The target is an acylphosphatase from the Parcubacteria group.

Target sequence: MPRAHSKVALRVVRNDESRVRFPVSPQKMPKHLNILISGAVQGVFFRAHAKKKADELGITGFVMNQRDRRVYIEAEGPAGALQQLVDWCKEGPDSAEVSSVEIKEGKVVNFSDFQIKY

Starting nanobody, numbered sequentially along the chain: QVQLQESGGGLVQAGGSLRLSCAVSGSLSNFIFMGWYRQAPGKQREFVASIEKKGKTFYRDSVKGRFTISRDNAKNTVYLQMNSLKPEDTAVYYCNAIAENEDGDDDGDEYWGQGTQVTVSS

A model of the two together, with the target as the first chain:
Amino acid sequence: MPRAHSKVALRVVRNDESRVRFPVSPQKMPKHLNILISGAVQGVFFRAHAKKKADELGITGFVMNQRDRRVYIEAEGPAGALQQLVDWCKEGPDSAEVSSVEIKEGKVVNFSDFQIKY
Amino acid sequence: QVQLQESGGGLVQAGGSLRLSCAVSGSLSNFIFMGWYRQAPGKQREFVASIEKKGKTFYRDSVKGRFTISRDNAKNTVYLQMNSLKPEDTAVYYCNAIAENEDGDDDGDEYWGQGTQVTVSS
């Protein structure tokens, strides 16, 4: 699958009705987060679950295991979606024991999809 | 070697239904996730639905209540039942899987089918 620059999907703002009509974020500009997850987080399918969660949220980037037993994610998307991913990372999959999640903002590089790196 | 083969696409009027099938070589018990993505012309591929090994399902918000993902282990097949179809559902639909790999880590190997066209006329 060739990489392509993604178009930001227009999200509509919901009023008190059950519809989303306008962007939730005023800028629609994606943010880039570097996320470092510590704990008992390898060997528990963290990367597979992270990929699926990111895809569900429309987040691009990648997830990888690090040699020091941490999991590392770079994620790009709307701020609200990224917050949901970060919140998920604090729990992880059922078998994980997450001890900390460190977050740093980075420069947007415009990933085209979300990948597991090996 | 895992192979995924989609079928069931076609042309349908708005409001109609289609059922997509994904025939899987190998055992479904080796998969962490099975699912469906779609790609309309000129757009990025987007998530539609997935089912995890234990049976929990996940859906894109715009298809919730209209689409249902399921699997049949006896037939080694994953399905996407698509009801109340809209013109904006027009896309190539791809079966996707993430499977456990042999190397002992939780890397997961990702597999894609070749796609089946769904066209919803207004």

Every structure and binding outcome here is a computed prediction, and nothing has been measured.

Is F33Y/D106Q expected to increase affinity for the target? The binder's F33, in CDR1, rests against H49 and K52 on a target helix. D106, in CDR3, hydrogen-bonds to the backbone of the target's G43, V44 and F45 loop.

Result: No, a large decrease is expected. The mutant has no reliable binding pose, and this pair alone cannot show which change is responsible. The starting design remains the reference.

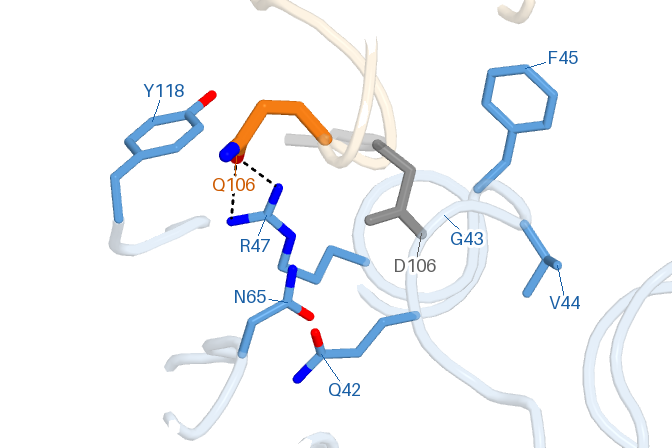
D106Q near the target's G43, V44, F45 and R47, with the old side chain gray, the new one orange and target residues blue. Throughout, dashed lines are the polar contacts of just the one model drawn; the discussion ignores those that don't recur across predictions.

Can D106M be regarded as beneficial? It replaces the aspartate that holds the target's loop backbone with a nonpolar side chain.

Result: No, it is predicted to be detrimental. M106 lies against the target's F45, but the backbone hydrogen bonds are gone and the pose shifts. Methionine cannot mimic a carboxylate, and new contacts elsewhere apparently fail to compensate.

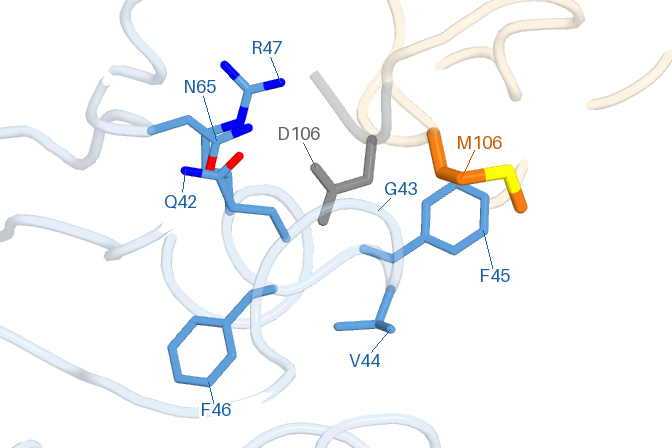
D106M beside the target loop from Q42 to F45.

Which label fits F33Y/K54R: beneficial, detrimental or neutral? F33 sits on the target's H49 and K52, while the binder's K54, in CDR2, only grazes the target's D94.

Result: Strongly detrimental, by prediction. Again no dependable pose emerges. K54R keeps the charge at a peripheral site, so suspicion falls on F33Y, which both mutants without a pose share.

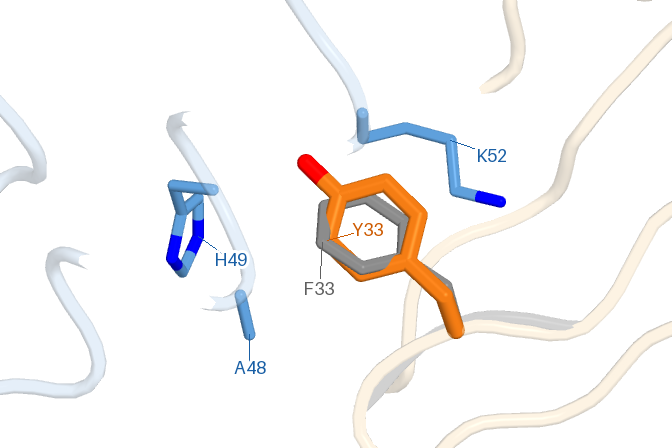
F33Y, overlaid on the reference pose, with the target's A48, H49 and K52.

Can I order F33Y alone without worrying about losing binding? It adds just a hydroxyl to the ring that meets the target's H49 and K52.

Result: No, predicted binding drops sharply. This change is enough to leave the pose uncertain, so the two earlier pairs say little about D106Q or K54R. The hydroxyl may crowd the helix or be buried without a good partner.

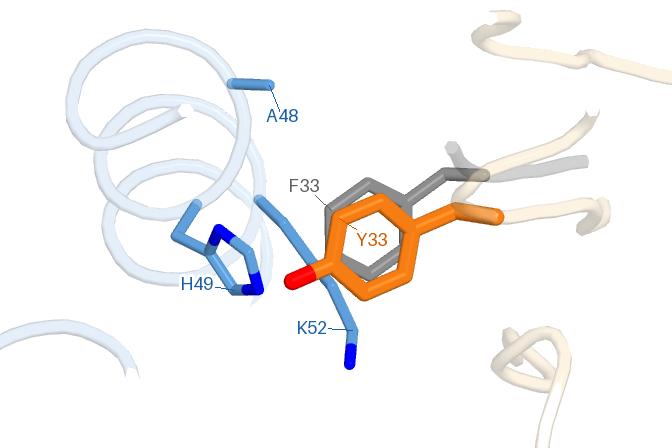
F33Y facing the target's A48, H49 and K52.

Does F58L bring about stronger binding than the reference? The binder's F58, in CDR2, makes only glancing contact with the target's E56.

Result: Yes, stronger binding is predicted. L58 packs against both K52 and E56 of the target, although the binder's I32 and E110 lose some packing. The smaller, branched leucine probably fits the carbon stems of those side chains better than a flat ring. This mutant becomes the reference.

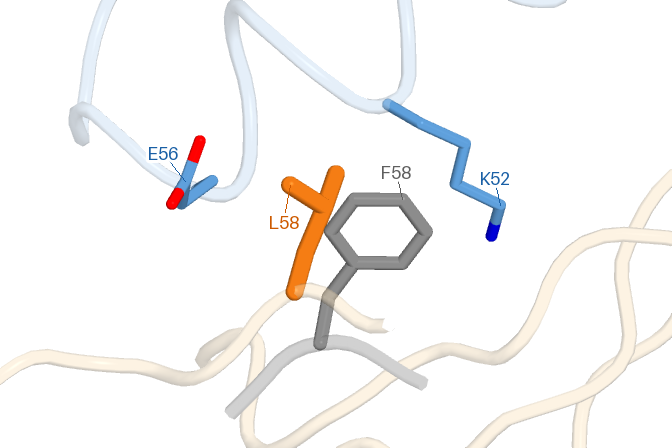
F58L next to the target's K52 and E56.

Is F33Y expected to increase affinity with L58 in place? In this reference, F33 touches the target's A48 as well as H49 and K52.

Result: No, a large decrease is expected. The mutant once more lacks a convincing pose, suggesting that leucine at 58 does nothing to accommodate the hydroxyl.

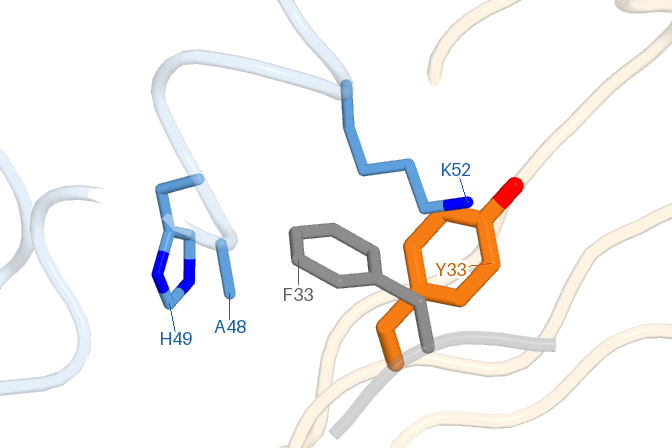
F33Y in the L58 design, with the target's A48, H49 and K52.

Can I32V/E52D be regarded as beneficial? Each change removes one carbon. The binder's I32, in CDR1, leans on the target's F45, and its E52, in CDR2, just brushes the target's H49.

Result: No, the pair is predicted to be detrimental. V32 still meets F45, but D52 has no consistent partner. The binder's K54 gains a salt bridge to the target's D94, while CDR3 loses hydrogen bonds to the target's N65 and Y118.

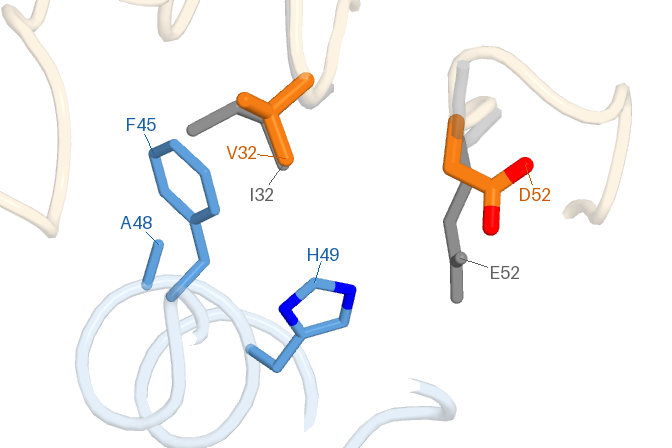
I32V/E52D with the target's F45, A48 and H49.

Is E52D by itself beneficial, detrimental or neutral? The binder's glutamate only just reaches the target's H49, and aspartate offers the same charge on a shorter stem.

Result: Detrimental, in the prediction. D52 falls out of steady contact, and the same salt bridge from binder K54 to target D94 appears without rescuing it. Reach seems to matter here, and I32V is not needed to explain the previous loss.

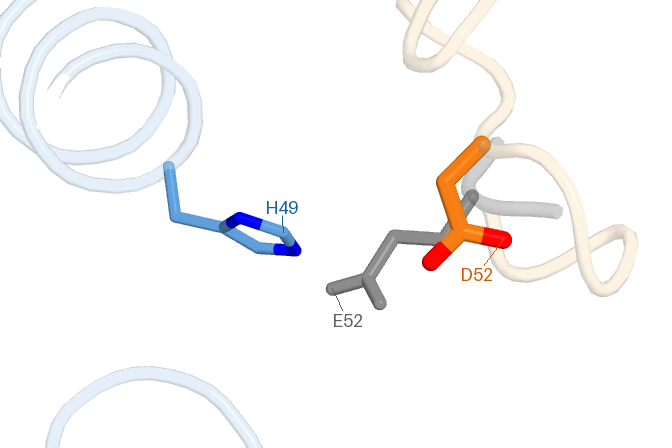
E52D near the target's H49.

Can I order F33M/D105A without risking binding? F33 covers the target's A48, H49 and K52, and the binder's D105, in CDR3, forms a salt bridge with the target's R47.

Result: Yes, predicted binding improves. M33 keeps all three contacts, and the binder's framework F47 gains packing against the target's K52. A105 gives up the salt bridge and merely skims the target's F45. Flexible methionine may settle onto the helix more easily than a ring, but the credit cannot be divided. Both changes enter the reference.

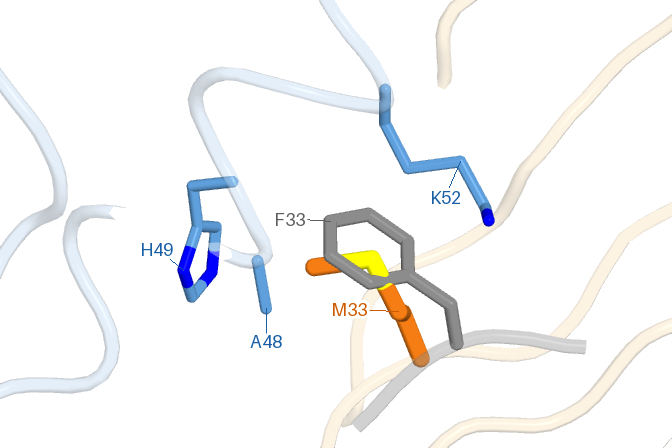
F33M against the target's A48, H49 and K52.

Does E100D give stronger binding than the reference? The binder's E100, in CDR3, lies against the target's F45.

Result: No, modelled binding weakens greatly. D100 still touches F45, and the binder's D107 even gains a salt bridge to the target's R47, so the contacts do not explain the loss. One possibility is that the shorter side chain holds its charge uncomfortably close to the aromatic ring.

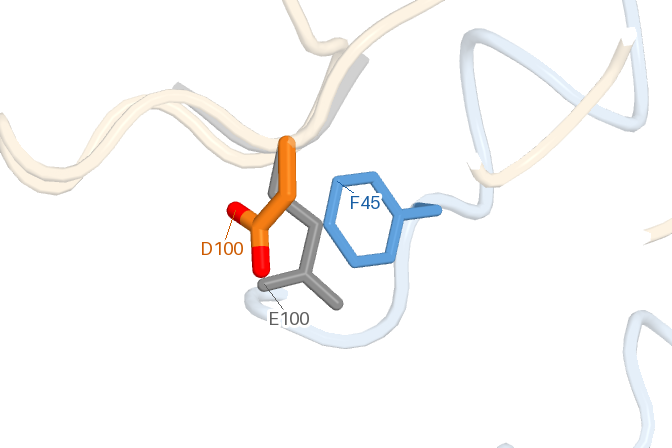
E100D beside the target's F45.

Is S50G/N96Y expected to increase affinity? Both binder residues meet the target's K52: S50 in CDR2 packs against it, and N96 in CDR3 hydrogen-bonds to it.

Result: No, a large decrease is expected, with no trustworthy pose. Glycine removes a small supporting side chain, while tyrosine puts a bulky ring where a compact hydrogen-bond acceptor stood. Either could disrupt the site around the lysine.

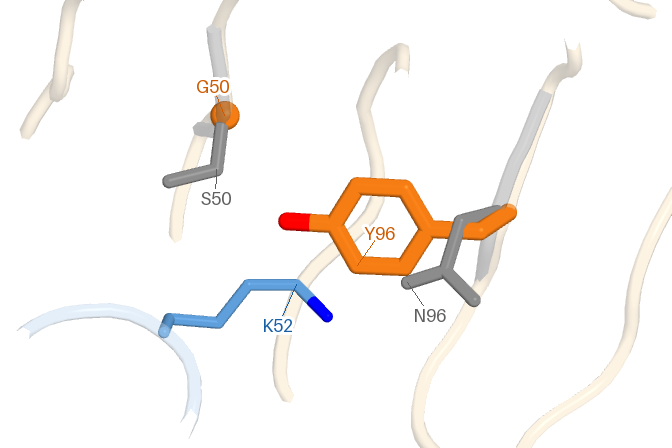
S50G/N96Y, overlaid on the reference pose, around the target's K52.

Can M33Y/K56R be regarded as beneficial? M33 spans the target's A48, H49 and K52, whereas the binder's K56, in CDR2, has no lasting target contact.

Result: No, it is predicted to be strongly detrimental. Y33 retains only K52, and the binder's framework Y37 loses its hold on the target's D55. R56 reaches the target's P93 and D94 and hydrogen-bonds to the G92 backbone. Given its history, tyrosine is the likelier culprit, though K56R is not tested alone.

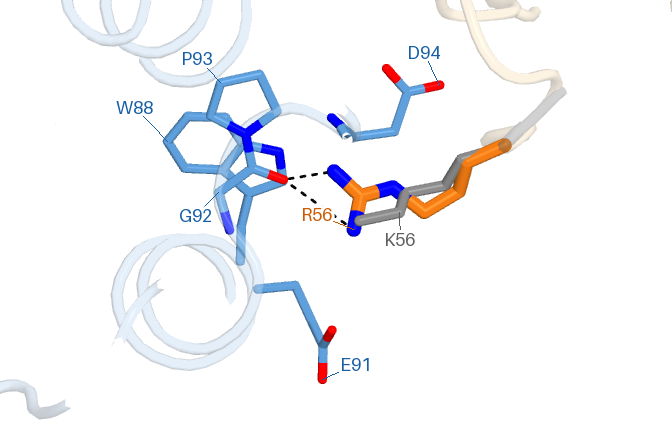
K56R near the target's G92, P93 and D94, with the old binder laid onto the new pose.

Which label suits A105D/D109P: beneficial, detrimental or neutral? In CDR3, A105 only skims the target's F45, and D109 has no regular partner.

Result: Beneficial, as predicted by the modelling. The restored D105 lightly touches the target's G43 to F45 loop, and P109 grazes the target's Y118. Hydrogen bonds appear from binder E52 to target H49 and from binder D106 to the target's F45 backbone. Proline may stiffen CDR3 helpfully, but neither change is isolated. This is the new reference.

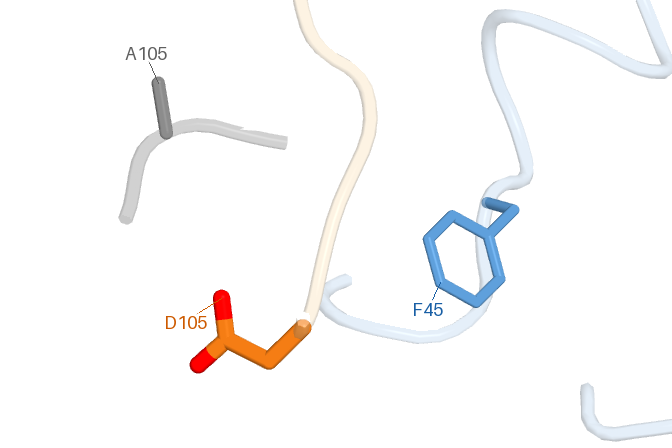
A105D near the target's F45, with the old binder laid onto the new pose.

Can I order D106E/D107I without losing binding? Both CDR3 aspartates form salt bridges with the target's R47. D106 also hydrogen-bonds to the target's N65 and its G43 and F45 backbone. D107 bonds to the backbone of R47 and A48 and packs against them and F45.

Result: Yes, predicted binding holds about steady. E106 keeps the backbone bonds and salt bridge, though not the N65 bond. I107 gives up its polar contacts but packs against the target's F45, R47, A48 and Y118, while the binder's D105 pairs with R47. These trades seem to cancel, and the reference stays.

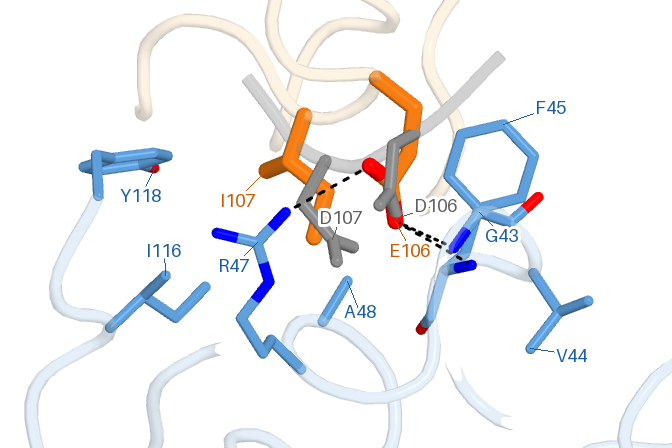
D106E/D107I among the target's G43, F45, R47, A48 and Y118.

Does E52D/L58Y bind more strongly than the reference? The binder's E52 now hydrogen-bonds to the target's H49, and L58 packs against the target's K52 and E56.

Result: No, predicted binding weakens. D52 scarcely reaches H49, and Y58 keeps only K52. The binder's Y37 and S50 lose contacts with that lysine, and its K56 loses a salt bridge to the target's D94. E52D has already hurt alone, so the ring's share is uncertain.

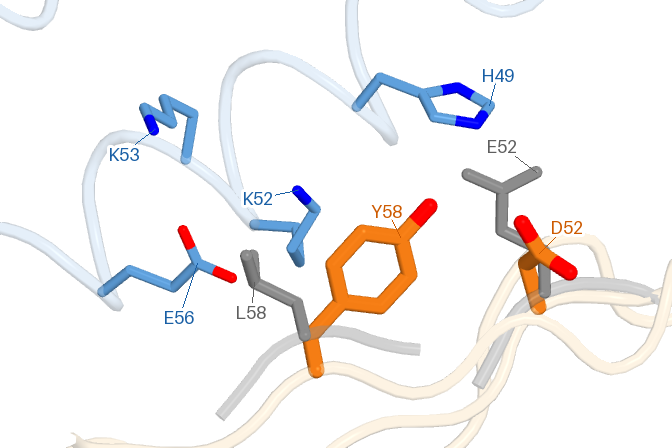
E52D/L58Y along the target's H49, K52, K53 and E56.

Is M33L/E100A expected to increase affinity? M33 currently rests on the target's H49 and K52, and E100 on the target's F45.

Result: Yes, an increase is expected. L33 adds the target's A48 to its contacts, A100 still meets F45, and the binder's I98 gains packing on the target's K52. Leucine may fit the helix more snugly, and alanine removes a charge beside a nonpolar ring. Either could account for the gain, and both join the reference.

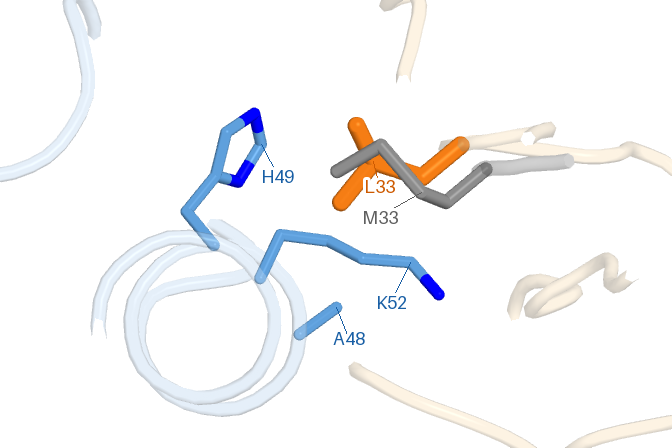
M33L against the target's A48, H49 and K52.

Can D107G be regarded as beneficial? The binder's D107 packs against the target's F45, R47 and A48, hydrogen-bonds to the backbone of the latter two, and forms a salt bridge with R47.

Result: No, it is predicted to be strongly detrimental. G107 makes just a backbone hydrogen bond to the target's Y118. Since isoleucine was tolerated alongside E106, lost packing or a floppier loop may matter more than the lost charge.

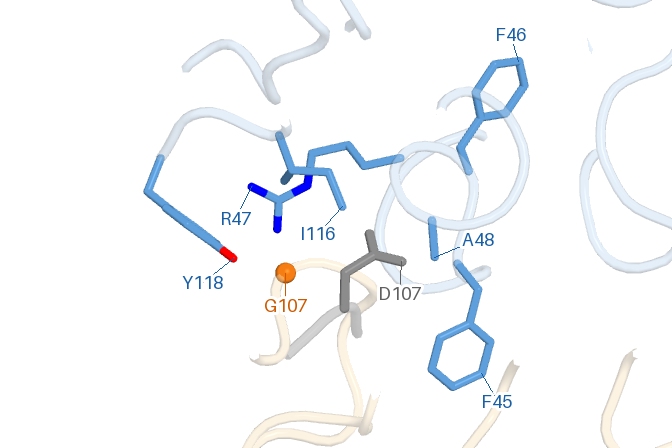
D107G near the target's F45, R47, A48 and Y118.

Is P109A/E110N beneficial, detrimental or neutral? In CDR3, P109 lightly touches the target's Y118, and E110 forms a salt bridge with the target's K51.

Result: Detrimental, according to the prediction. Neither new residue keeps a steady target contact, and the hydrogen bond from binder E52 to target H49 disappears. Losing the charge pair, the proline's rigidity or both could be responsible.

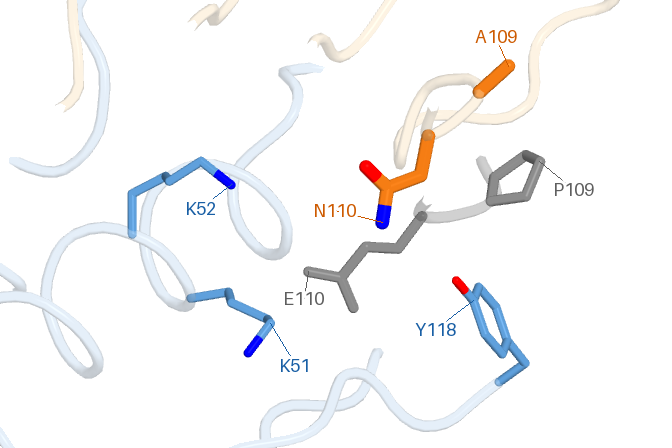
P109A/E110N with the target's K51, K52 and Y118.

The best design overall carries F33L/F58L/E100A/D109P, with position 105 back at its original aspartate. It is predicted to bind far better than the start, and its interface is modelled with confidence.

Final sequence: QVQLQESGGGLVQAGGSLRLSCAVSGSLSNFILMGWYRQAPGKQREFVASIEKKGKTLYRDSVKGRFTISRDNAKNTVYLQMNSLKPEDTAVYYCNAIAANEDGDDDGPEYWGQGTQVTVSS

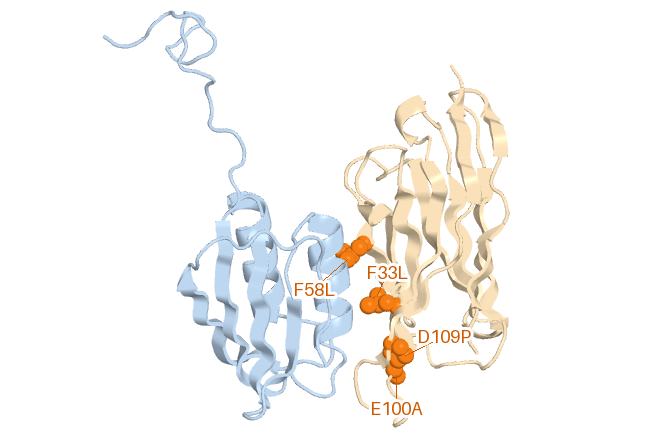
The final complex, with the target pale blue, the binder pale orange and side chains that differ from the start as orange spheres.

On the target's helix, the predictions favor aliphatic side chains: leucine at binder position 33 over A48, H49 and K52, and leucine at 58 against K52 and K53. The target's K52 is the hub, also held by hydrogen bonds from the binder's Y37 and N96 and by packing from S50 and I98. The binder's Y37 and F47 cover the target's D55, and glutamate at binder position 52 has the length to reach H49.

At the neighboring target loop, the predictions favor nonpolar contact with F45, supplied by the binder's I32 and A100. Binder position 106 suits a carboxylate that can bond to the loop backbone and pair with the target's R47, while 107 needs a side chain that packs against F45, R47 and A48. Proline at 109 and glutamate at 110, the latter paired with the target's K51, are best kept together.

The changes predicted to be worth avoiding are tyrosine at binder position 33, aspartate at 52 or 100, methionine at 106, glycine at 107, and the S50G/N96Y pair around the target's K52.